# Reading a Binding Site: A Minibinder Against a CX Domain-Containing Protein

Target, the CX domain-containing protein from *Caenorhabditis angaria* (possibly one domain of it): MFKILTLFALLSILGFAQGTSLQSIPVLIPNSFSVFVNKDSEGITRHLTSAKNPDEWQFFYFCGNKKYKGKCGFWVDKKNNKIAGANNNVKKSGQEVTISKSVLGDAGSYAKFPENKDANQAYIERLDVYVQEGPKPPKL

Starting binder, a 65-residue minibinder: NHEIRRRSLDIIKELFSSGKKDFRKEFEEMTGIKLDEKELKEFIEGIEDPQELNKYFQILNLLLN

Where does the binder sit? The site combines two stretches of target strand, Q23 to V27 and F33 to F36, with the helical residues Q121, I124 and E125, and nearby loop residues such as L22, V37, N38, K39 and Q95. It offers nonpolar surface at F36 and V37, polar side chains at Q23 and Q121, and charge at K39 and E125.

Helix 4 of the starting binder makes most of the modelled contacts. Q51 and N54 meet the target's I25, K55, Q58, I59 and L62 meet F36, and F57 meets Q23. Elsewhere, I4 on helix 1 also touches Q23, while E29 on helix 2 forms a salt bridge with K39.

Structures and verdicts alike come from prediction; nothing here is measured, and whether any of these designs binds is unknown. Each candidate is compared with the working design, which at first is the starting binder.

## 1. Q58F

Problem: Q58 sits on helix 4, where its side chain hydrogen-bonds to the backbone of the target's S34 and F36 and lies against F36. What happens if an aromatic ring replaces the amide?

Solution: The candidate is far inferior by the score, so the working design stays. No reliable placement is predicted for F58. A likely reason is that phenylalanine cannot make the hydrogen bonds that glutamine makes to the strand.

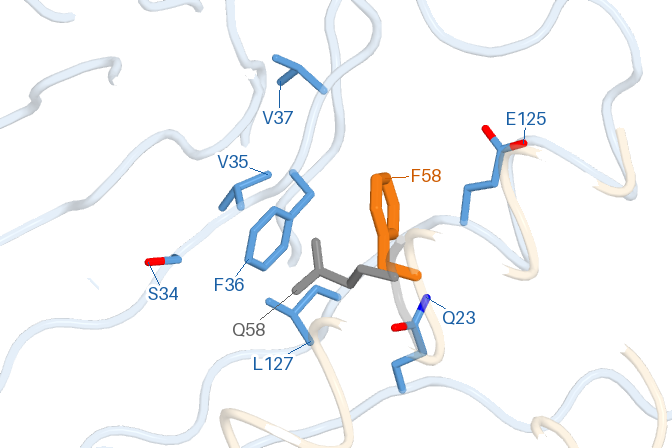
Q58F in close-up, with the old side chain gray, the new one orange, and target residues including S34, F36 and V37 blue. The close-ups each come from a single predicted structure, whose polar contacts are dashed; only those that persist from model to model count as bonds in the text.

## 2. K55M and F57V

Problem: On helix 4, K55 rests on the target's F36 and F57 on Q23. Can two uncharged, nonpolar side chains, M55 and V57, do their work?

Solution: By the score this pair is far inferior, and neither swap is kept. The model gives no trustworthy pose for either new residue. Valine is much smaller than phenylalanine, which may cost contact at Q23, but the pair cannot show which swap does the harm.

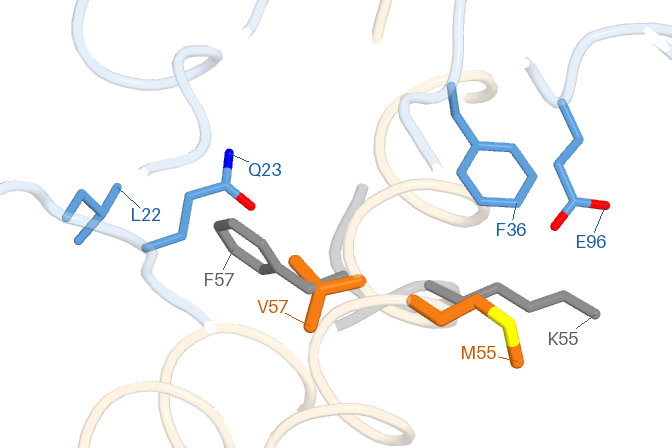
K55M and F57V, laid onto the earlier design's pose, near the target's L22, Q23, F36 and E96.

## 3. N61Q

Problem: N61, also on helix 4, only grazes the target's I124 and E125. Does the same amide on a longer side chain reach them better?

Solution: The two designs are level by the score, and the working design keeps N61. Q61 grazes the same two residues, and nearby N65 loses its packing against Q121. The swap preserves the amide, which may be why so little changes.

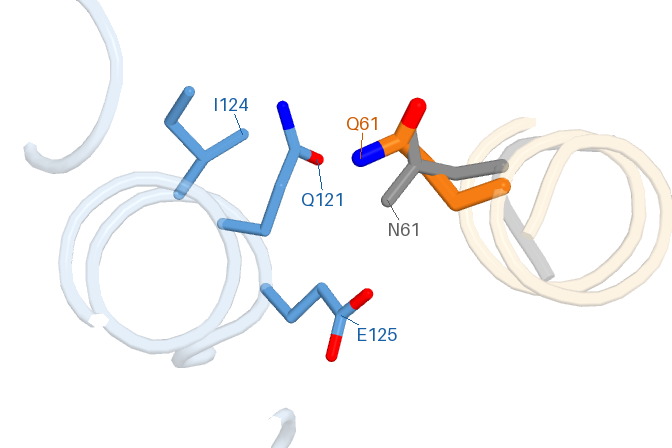
N61Q beside the target's Q121, I124 and E125.

## 4. K55Y and F57L

Problem: Return to K55, on F36, and F57, on Q23. What if position 55 takes the aromatic ring, as Y55, while position 57 gives its ring up, as L57?

Solution: Far inferior by the score, this candidate is set aside. Again, neither new side chain has a dependable predicted position. Leucine is nonpolar but lacks phenylalanine's ring, a plausible cost at Q23; the effect of Y55 cannot be separated from it.

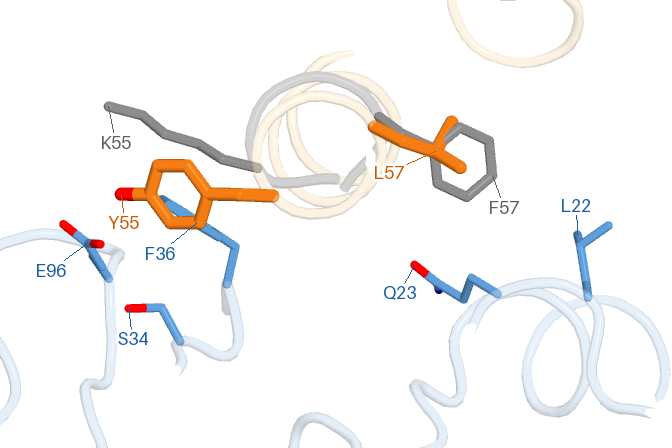
K55Y and F57L, laid onto the earlier design's pose, near the target's L22, Q23, S34, F36 and E96.

## 5. Q51E and K55R

Problem: Q51 leans on the target's I25, one helical stretch before K55 on F36. How does the site respond to a new negative charge at 51 and a different positive one at 55?

Solution: The score places the pair far inferior, and the working design is unchanged. Both contacts lose their confident prediction. A charged E51 may sit poorly beside nonpolar I25, though R55 could equally be responsible.

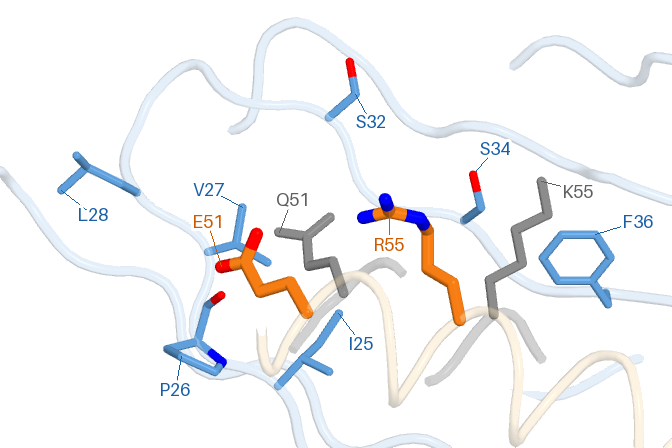
Q51E and K55R, laid onto the earlier design's pose, near target residues including I25, P26, S34 and F36.

## 6. K55I and N61H

Problem: Now K55 becomes a branched, nonpolar isoleucine facing the target's F36, and N61, at the edge near I124 and E125, becomes histidine. Do the two new shapes fit?

Solution: This candidate too is far inferior by the score, and K55 and N61 remain. Neither new residue is placed with confidence. Losing lysine's charge is one possible cause, but the contacts do not separate it from the effect of H61.

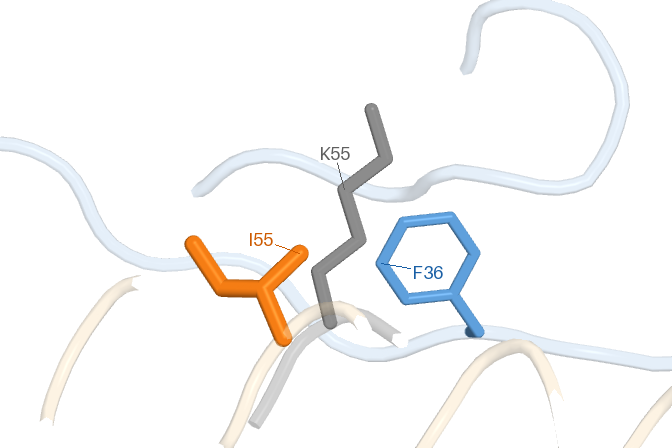
K55I, laid onto the earlier design's pose, beside the target's F36.

## 7. E3D and I59L

Problem: E3, on helix 1, has no steady contact with the target, while I59, on helix 4, lies against F36. Each swap is conservative: a shorter acid at 3 and an isomer of the same size at 59. Is conservative the same as harmless?

Solution: Not by the score, which makes the pair far inferior; the working design stands. The predicted pose is no longer reliable. Charge and polarity are both preserved, so the contacts do not explain the size of the drop, nor which swap matters more.

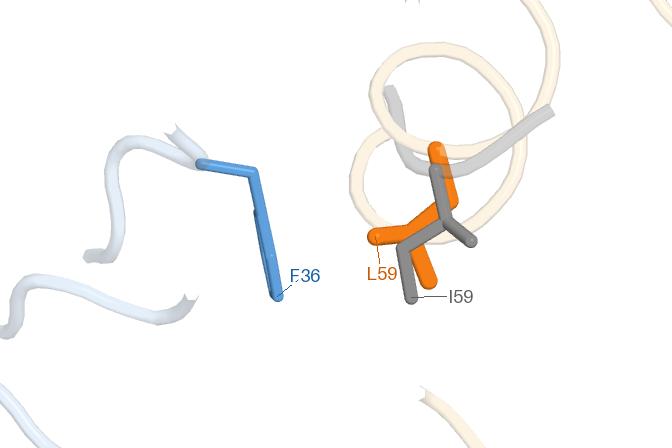
I59L beside the target's F36.

## 8. N54H

Problem: N54 faces the target's strand from helix 4, hydrogen-bonding to Q23 and touching I25. What does a larger, still polar histidine do there?

Solution: The candidate is superior by the score, and H54 enters the working design. It touches Q23, I25 and L127, and its side chain hydrogen-bonds to the backbone of S24. Around it, I4 and R7 gain contact with L22, and F57 with I124. The larger ring probably reaches more of the strand while staying polar.

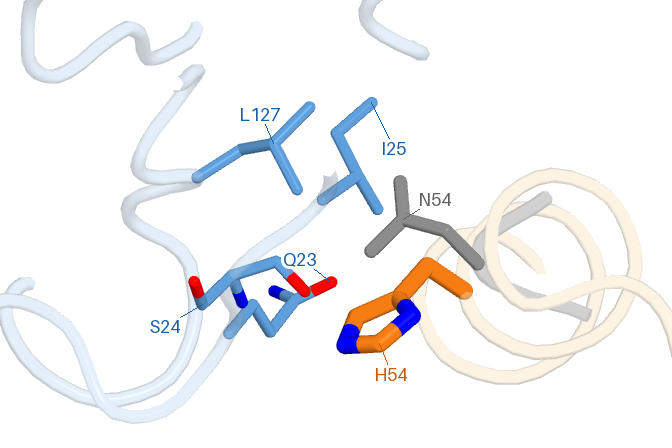
N54H beside the target's Q23, S24, I25 and L127.

## 9. L62N

Problem: With H54 in place, look to the end of helix 4, where L62 covers the target's F36 and V37. Could a polar asparagine find partners instead?

Solution: It finds them, yet the design is inferior by the score, and L62 stays. N62 hydrogen-bonds to the backbone of F36 and to K112, and N61 gains a hydrogen bond to E125. The likely cost is the nonpolar cover over F36 and V37.

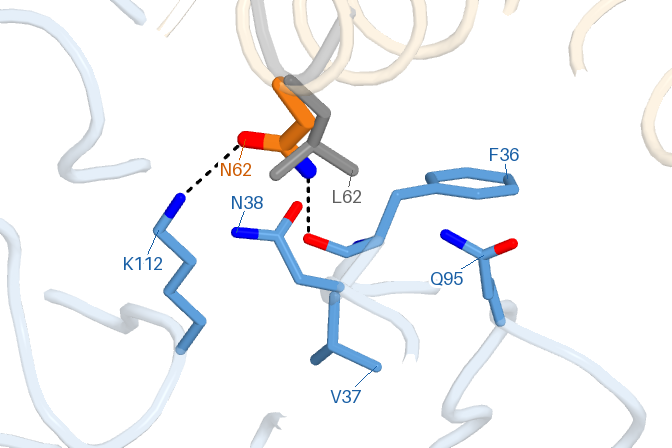
L62N near the target's F36, V37, N38, Q95 and K112.

## 10. F43K

Problem: F43 lies on helix 3 and has no steady contact with the target. Can a swap from aromatic to positively charged matter so far from the interface?

Solution: It can: the score rates K43 superior, and the working design now carries it with H54. K43 makes no steady target contact either, so the interface does not explain the gain. Perhaps lysine simply suits the binder's own surroundings better there.

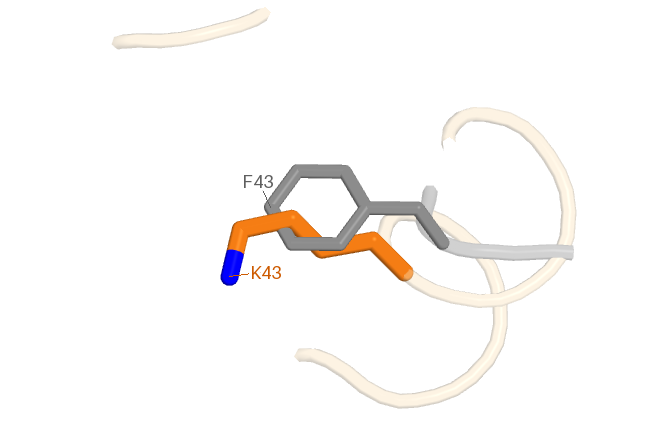
F43K on the binder, with no target residue close enough to be drawn.

## 11. E29G and I59A

Problem: E29, on helix 2, holds a salt bridge with the target's K39, and I59 covers F36. What remains when glycine removes one side chain and alanine trims the other?

Solution: The result is inferior by the score, and both swaps are dropped. G29 has no steady target contact, while A59 still touches F36. M30 gains contact with F36, and K55 forms a salt bridge with E96. The lost charge pair at K39 may outweigh these gains, but the smaller A59 could also contribute.

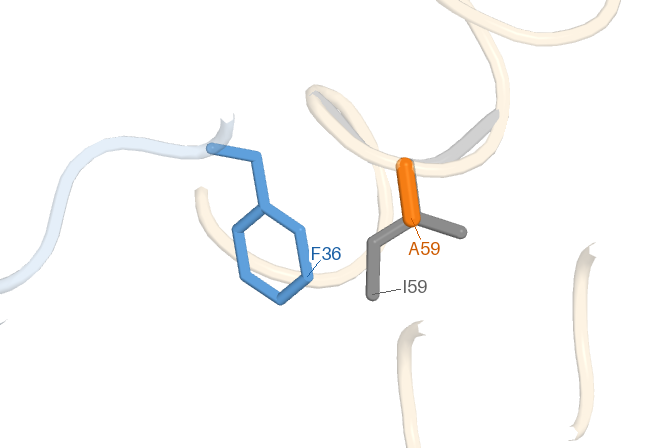
I59A beside the target's F36.

## 12. L62N, with K43 present

Problem: L62 still rests on the target's F36 and V37, but the working design now has K43. Does the asparagine swap fare differently on this background?

Solution: No, it is again inferior by the score, and L62 is retained. N62 hydrogen-bonds to the backbone of F36 and to K112, and now touches N38; N61 bonds to E125, while F57 loses L22. The same inference holds: new polar contacts do not seem to repay lost nonpolar ones.

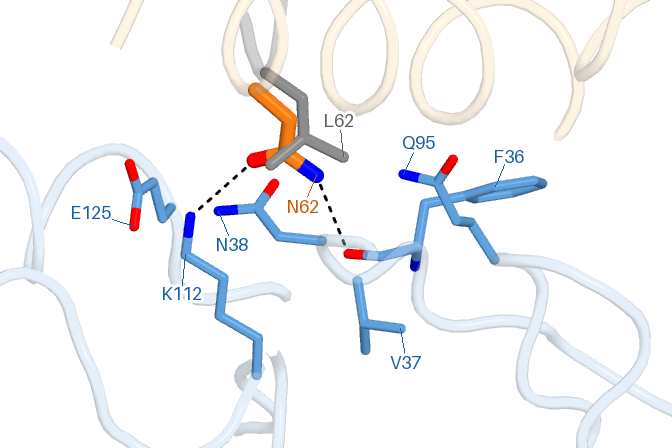
L62N on the K43 background, near target residues including F36, V37, N38, K112 and E125.

## 13. Q58Y

Problem: Q58 now hydrogen-bonds to the backbone of the target's F36 and lies against its side chain. Tyrosine offers both a ring and a polar hydroxyl. Is that enough?

Solution: The score says far inferior, and Q58 is kept. Y58 has no dependable predicted pose. Polarity alone evidently does not rescue the position, so the bulk of an aromatic ring may be part of the trouble.

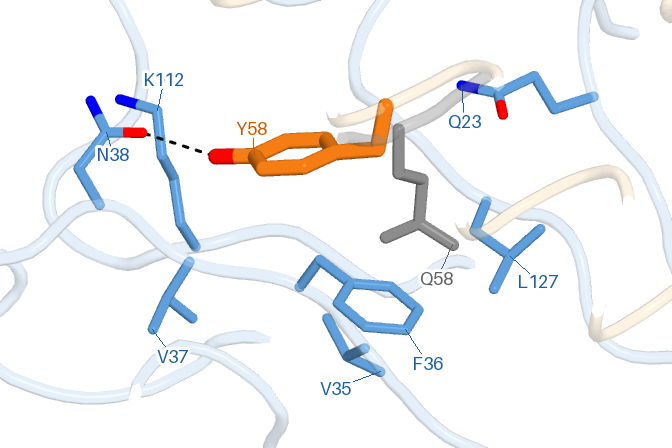
Q58Y near target residues including V35, F36, V37 and L127.

## 14. I4V and H54S

Problem: I4, on helix 1, touches the target's L22 and Q23. H54, on helix 4, touches Q23, I25 and L127 and bonds to the backbone of S24. What if both become smaller, as V4 and S54?

Solution: The pair is superior by the score, and both swaps join K43 in the working design. V4 keeps both its contacts, while S54 narrows to one hydrogen bond with Q23. Nearby, Q58 regains its bond to the backbone of S34, and N61 bonds to Q121 and touches E125, although N65 loses its bond to Q121. Smaller side chains may let the helices settle better, but the credit cannot be divided.

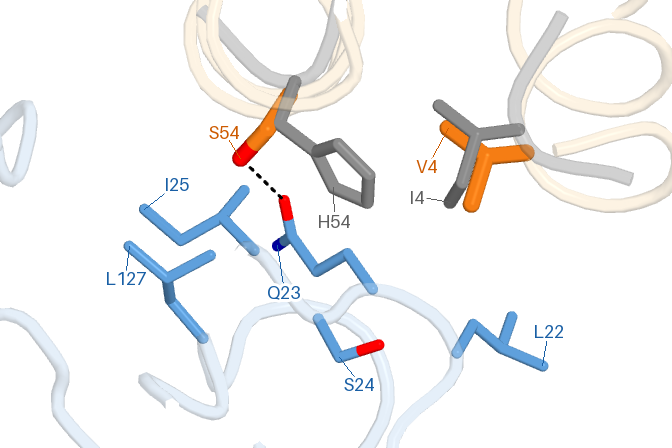
I4V and H54S near the target's L22, Q23, S24, I25 and L127.

## 15. L62K

Problem: L62 still covers the target's F36 and V37. Might a long, positively charged lysine reach past them?

Solution: It does reach, to N38 and Q95, but the design is far inferior by the score and L62 stays. E29 loses its salt bridge with K39, Q58 its bond to the backbone of S34, and N61 its contact with E125. Placing a charge where a nonpolar side chain sat is the probable fault.

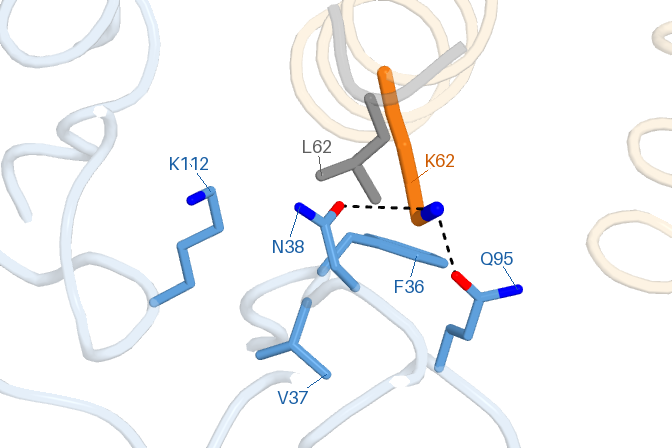
L62K near the target's F36, V37, N38, Q95 and K112.

## 16. M30S and F57I

Problem: M30, on helix 2, touches the target's Q95, and F57 spans L22, Q23 and I124. Can a small polar serine and a ringless isoleucine hold these places?

Solution: Far inferior by the score, the pair is rejected. S30 hydrogen-bonds to Q95, but I57 keeps only Q23. The whole pose shifts, and V4 and S54 lose their contacts with the target's edge at L22 and Q23. Isoleucine's lack of a ring may explain the narrower reach at 57, though M30S may share the blame.

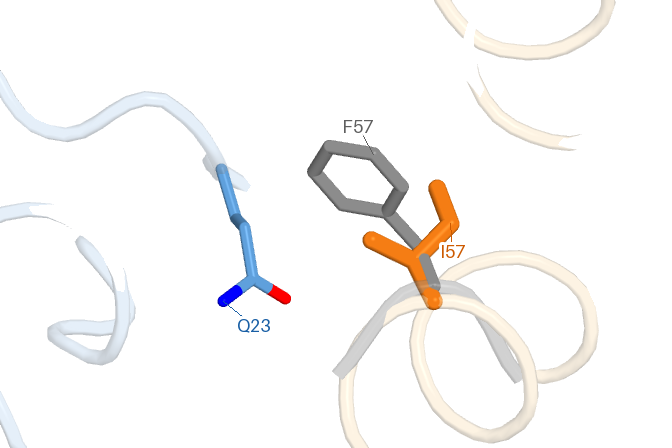
F57I beside the target's Q23, with the old binder laid onto the new pose.

## 17. N1W and N65L

Problem: The swaps now move to the chain ends. N1 has no steady target contact, and N65 lies against the target's Q121. What do a large aromatic and a nonpolar leucine bring?

Solution: Together they are far inferior by the score, and both asparagines remain. W1 just brushes S24; L65 just brushes N116 and gives up Q121. Leucine cannot offer polar Q121 a hydrogen-bonding side chain, which may hurt, but the part played by W1 is unknown.

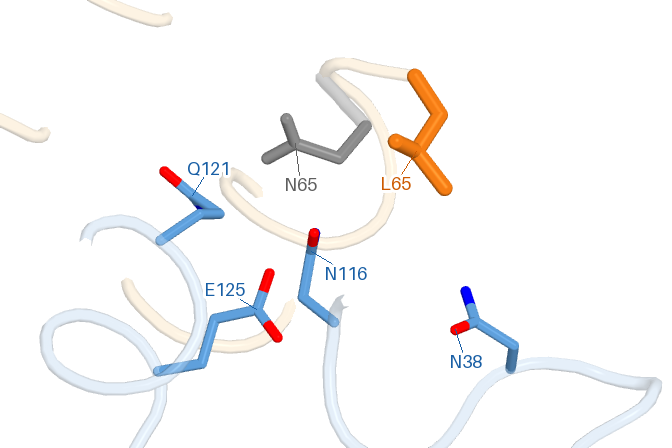
N65L near the target's N38, N116, Q121 and E125.

## 18. N65Y

Problem: Take N65 alone, still against the target's Q121. Does tyrosine, large but able to hydrogen-bond, serve there?

Solution: It draws level by the score, and the working design keeps N65. Y65 still touches Q121, and its backbone hydrogen-bonds to N116. Retaining contact with Q121 may be what keeps the design even.

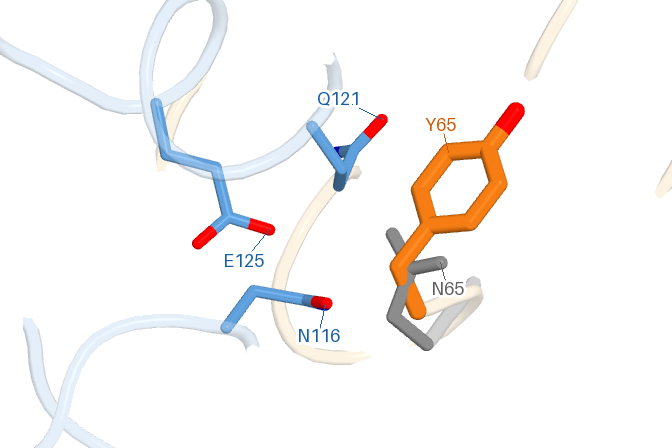
N65Y near the target's N116, Q121 and E125.

## 19. S54M

Problem: S54 makes a single hydrogen bond to the target's Q23. Would a long, nonpolar methionine gain more by covering the strand?

Solution: M54 touches both Q23 and I25, yet the candidate is far inferior by the score, and S54 stays. V4 loses Q23, P50 loses P26 and Q51 loses I25, despite new contacts from Q58, N61 and N65. The longer side chain probably crowds its neighbors.

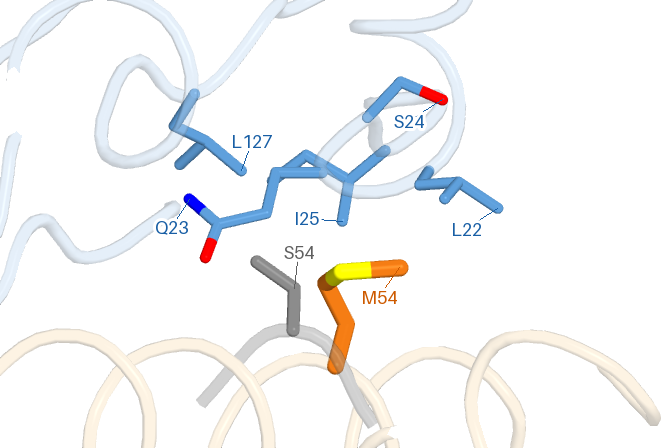
S54M near the target's L22, Q23, S24, I25 and L127.

## The design that remains

The overall best carries I4V, F43K and N54S relative to the start, and is far superior to it by the score. Its interface is predicted with confidence.

Final binder: NHEVRRRSLDIIKELFSSGKKDFRKEFEEMTGIKLDEKELKEKIEGIEDPQELSKYFQILNLLLN

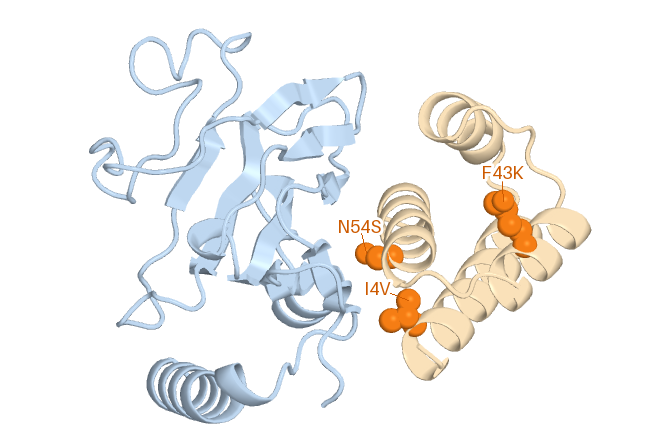
The whole final complex, with the target pale blue, the binder pale orange, and the side chains that differ from the start shown as orange spheres.

## What this target wants from a binder

The predictions favor a helix 4 that matches the strand residue by residue. Position 58 wants glutamine, whose side chain bonds to the backbone of S34 and F36; phenylalanine and tyrosine, each tried alone, are both far inferior. Position 62 wants a nonpolar side chain over F36 and V37: asparagine falls short on two backgrounds, and lysine falls further.

Position 54, facing Q23, favors a polar side chain. Histidine alone improves on asparagine, serine does well in company with V4, and methionine alone is to be avoided.

Other lessons carry more doubt. K55, F57 and I59 all touch the target, and every candidate that changes one of them loses ground, but always with a second swap. Keeping them is the cautious choice, as it is for E29 opposite K39 and M30 beside Q95.

The edge is more forgiving. Position 61 accepts glutamine and position 65 accepts tyrosine without a change in rank, while leucine at 65 was tried only alongside W1. Finally, K43 is a reminder that a residue away from the interface can still improve the predicted result, even when the contacts do not say why.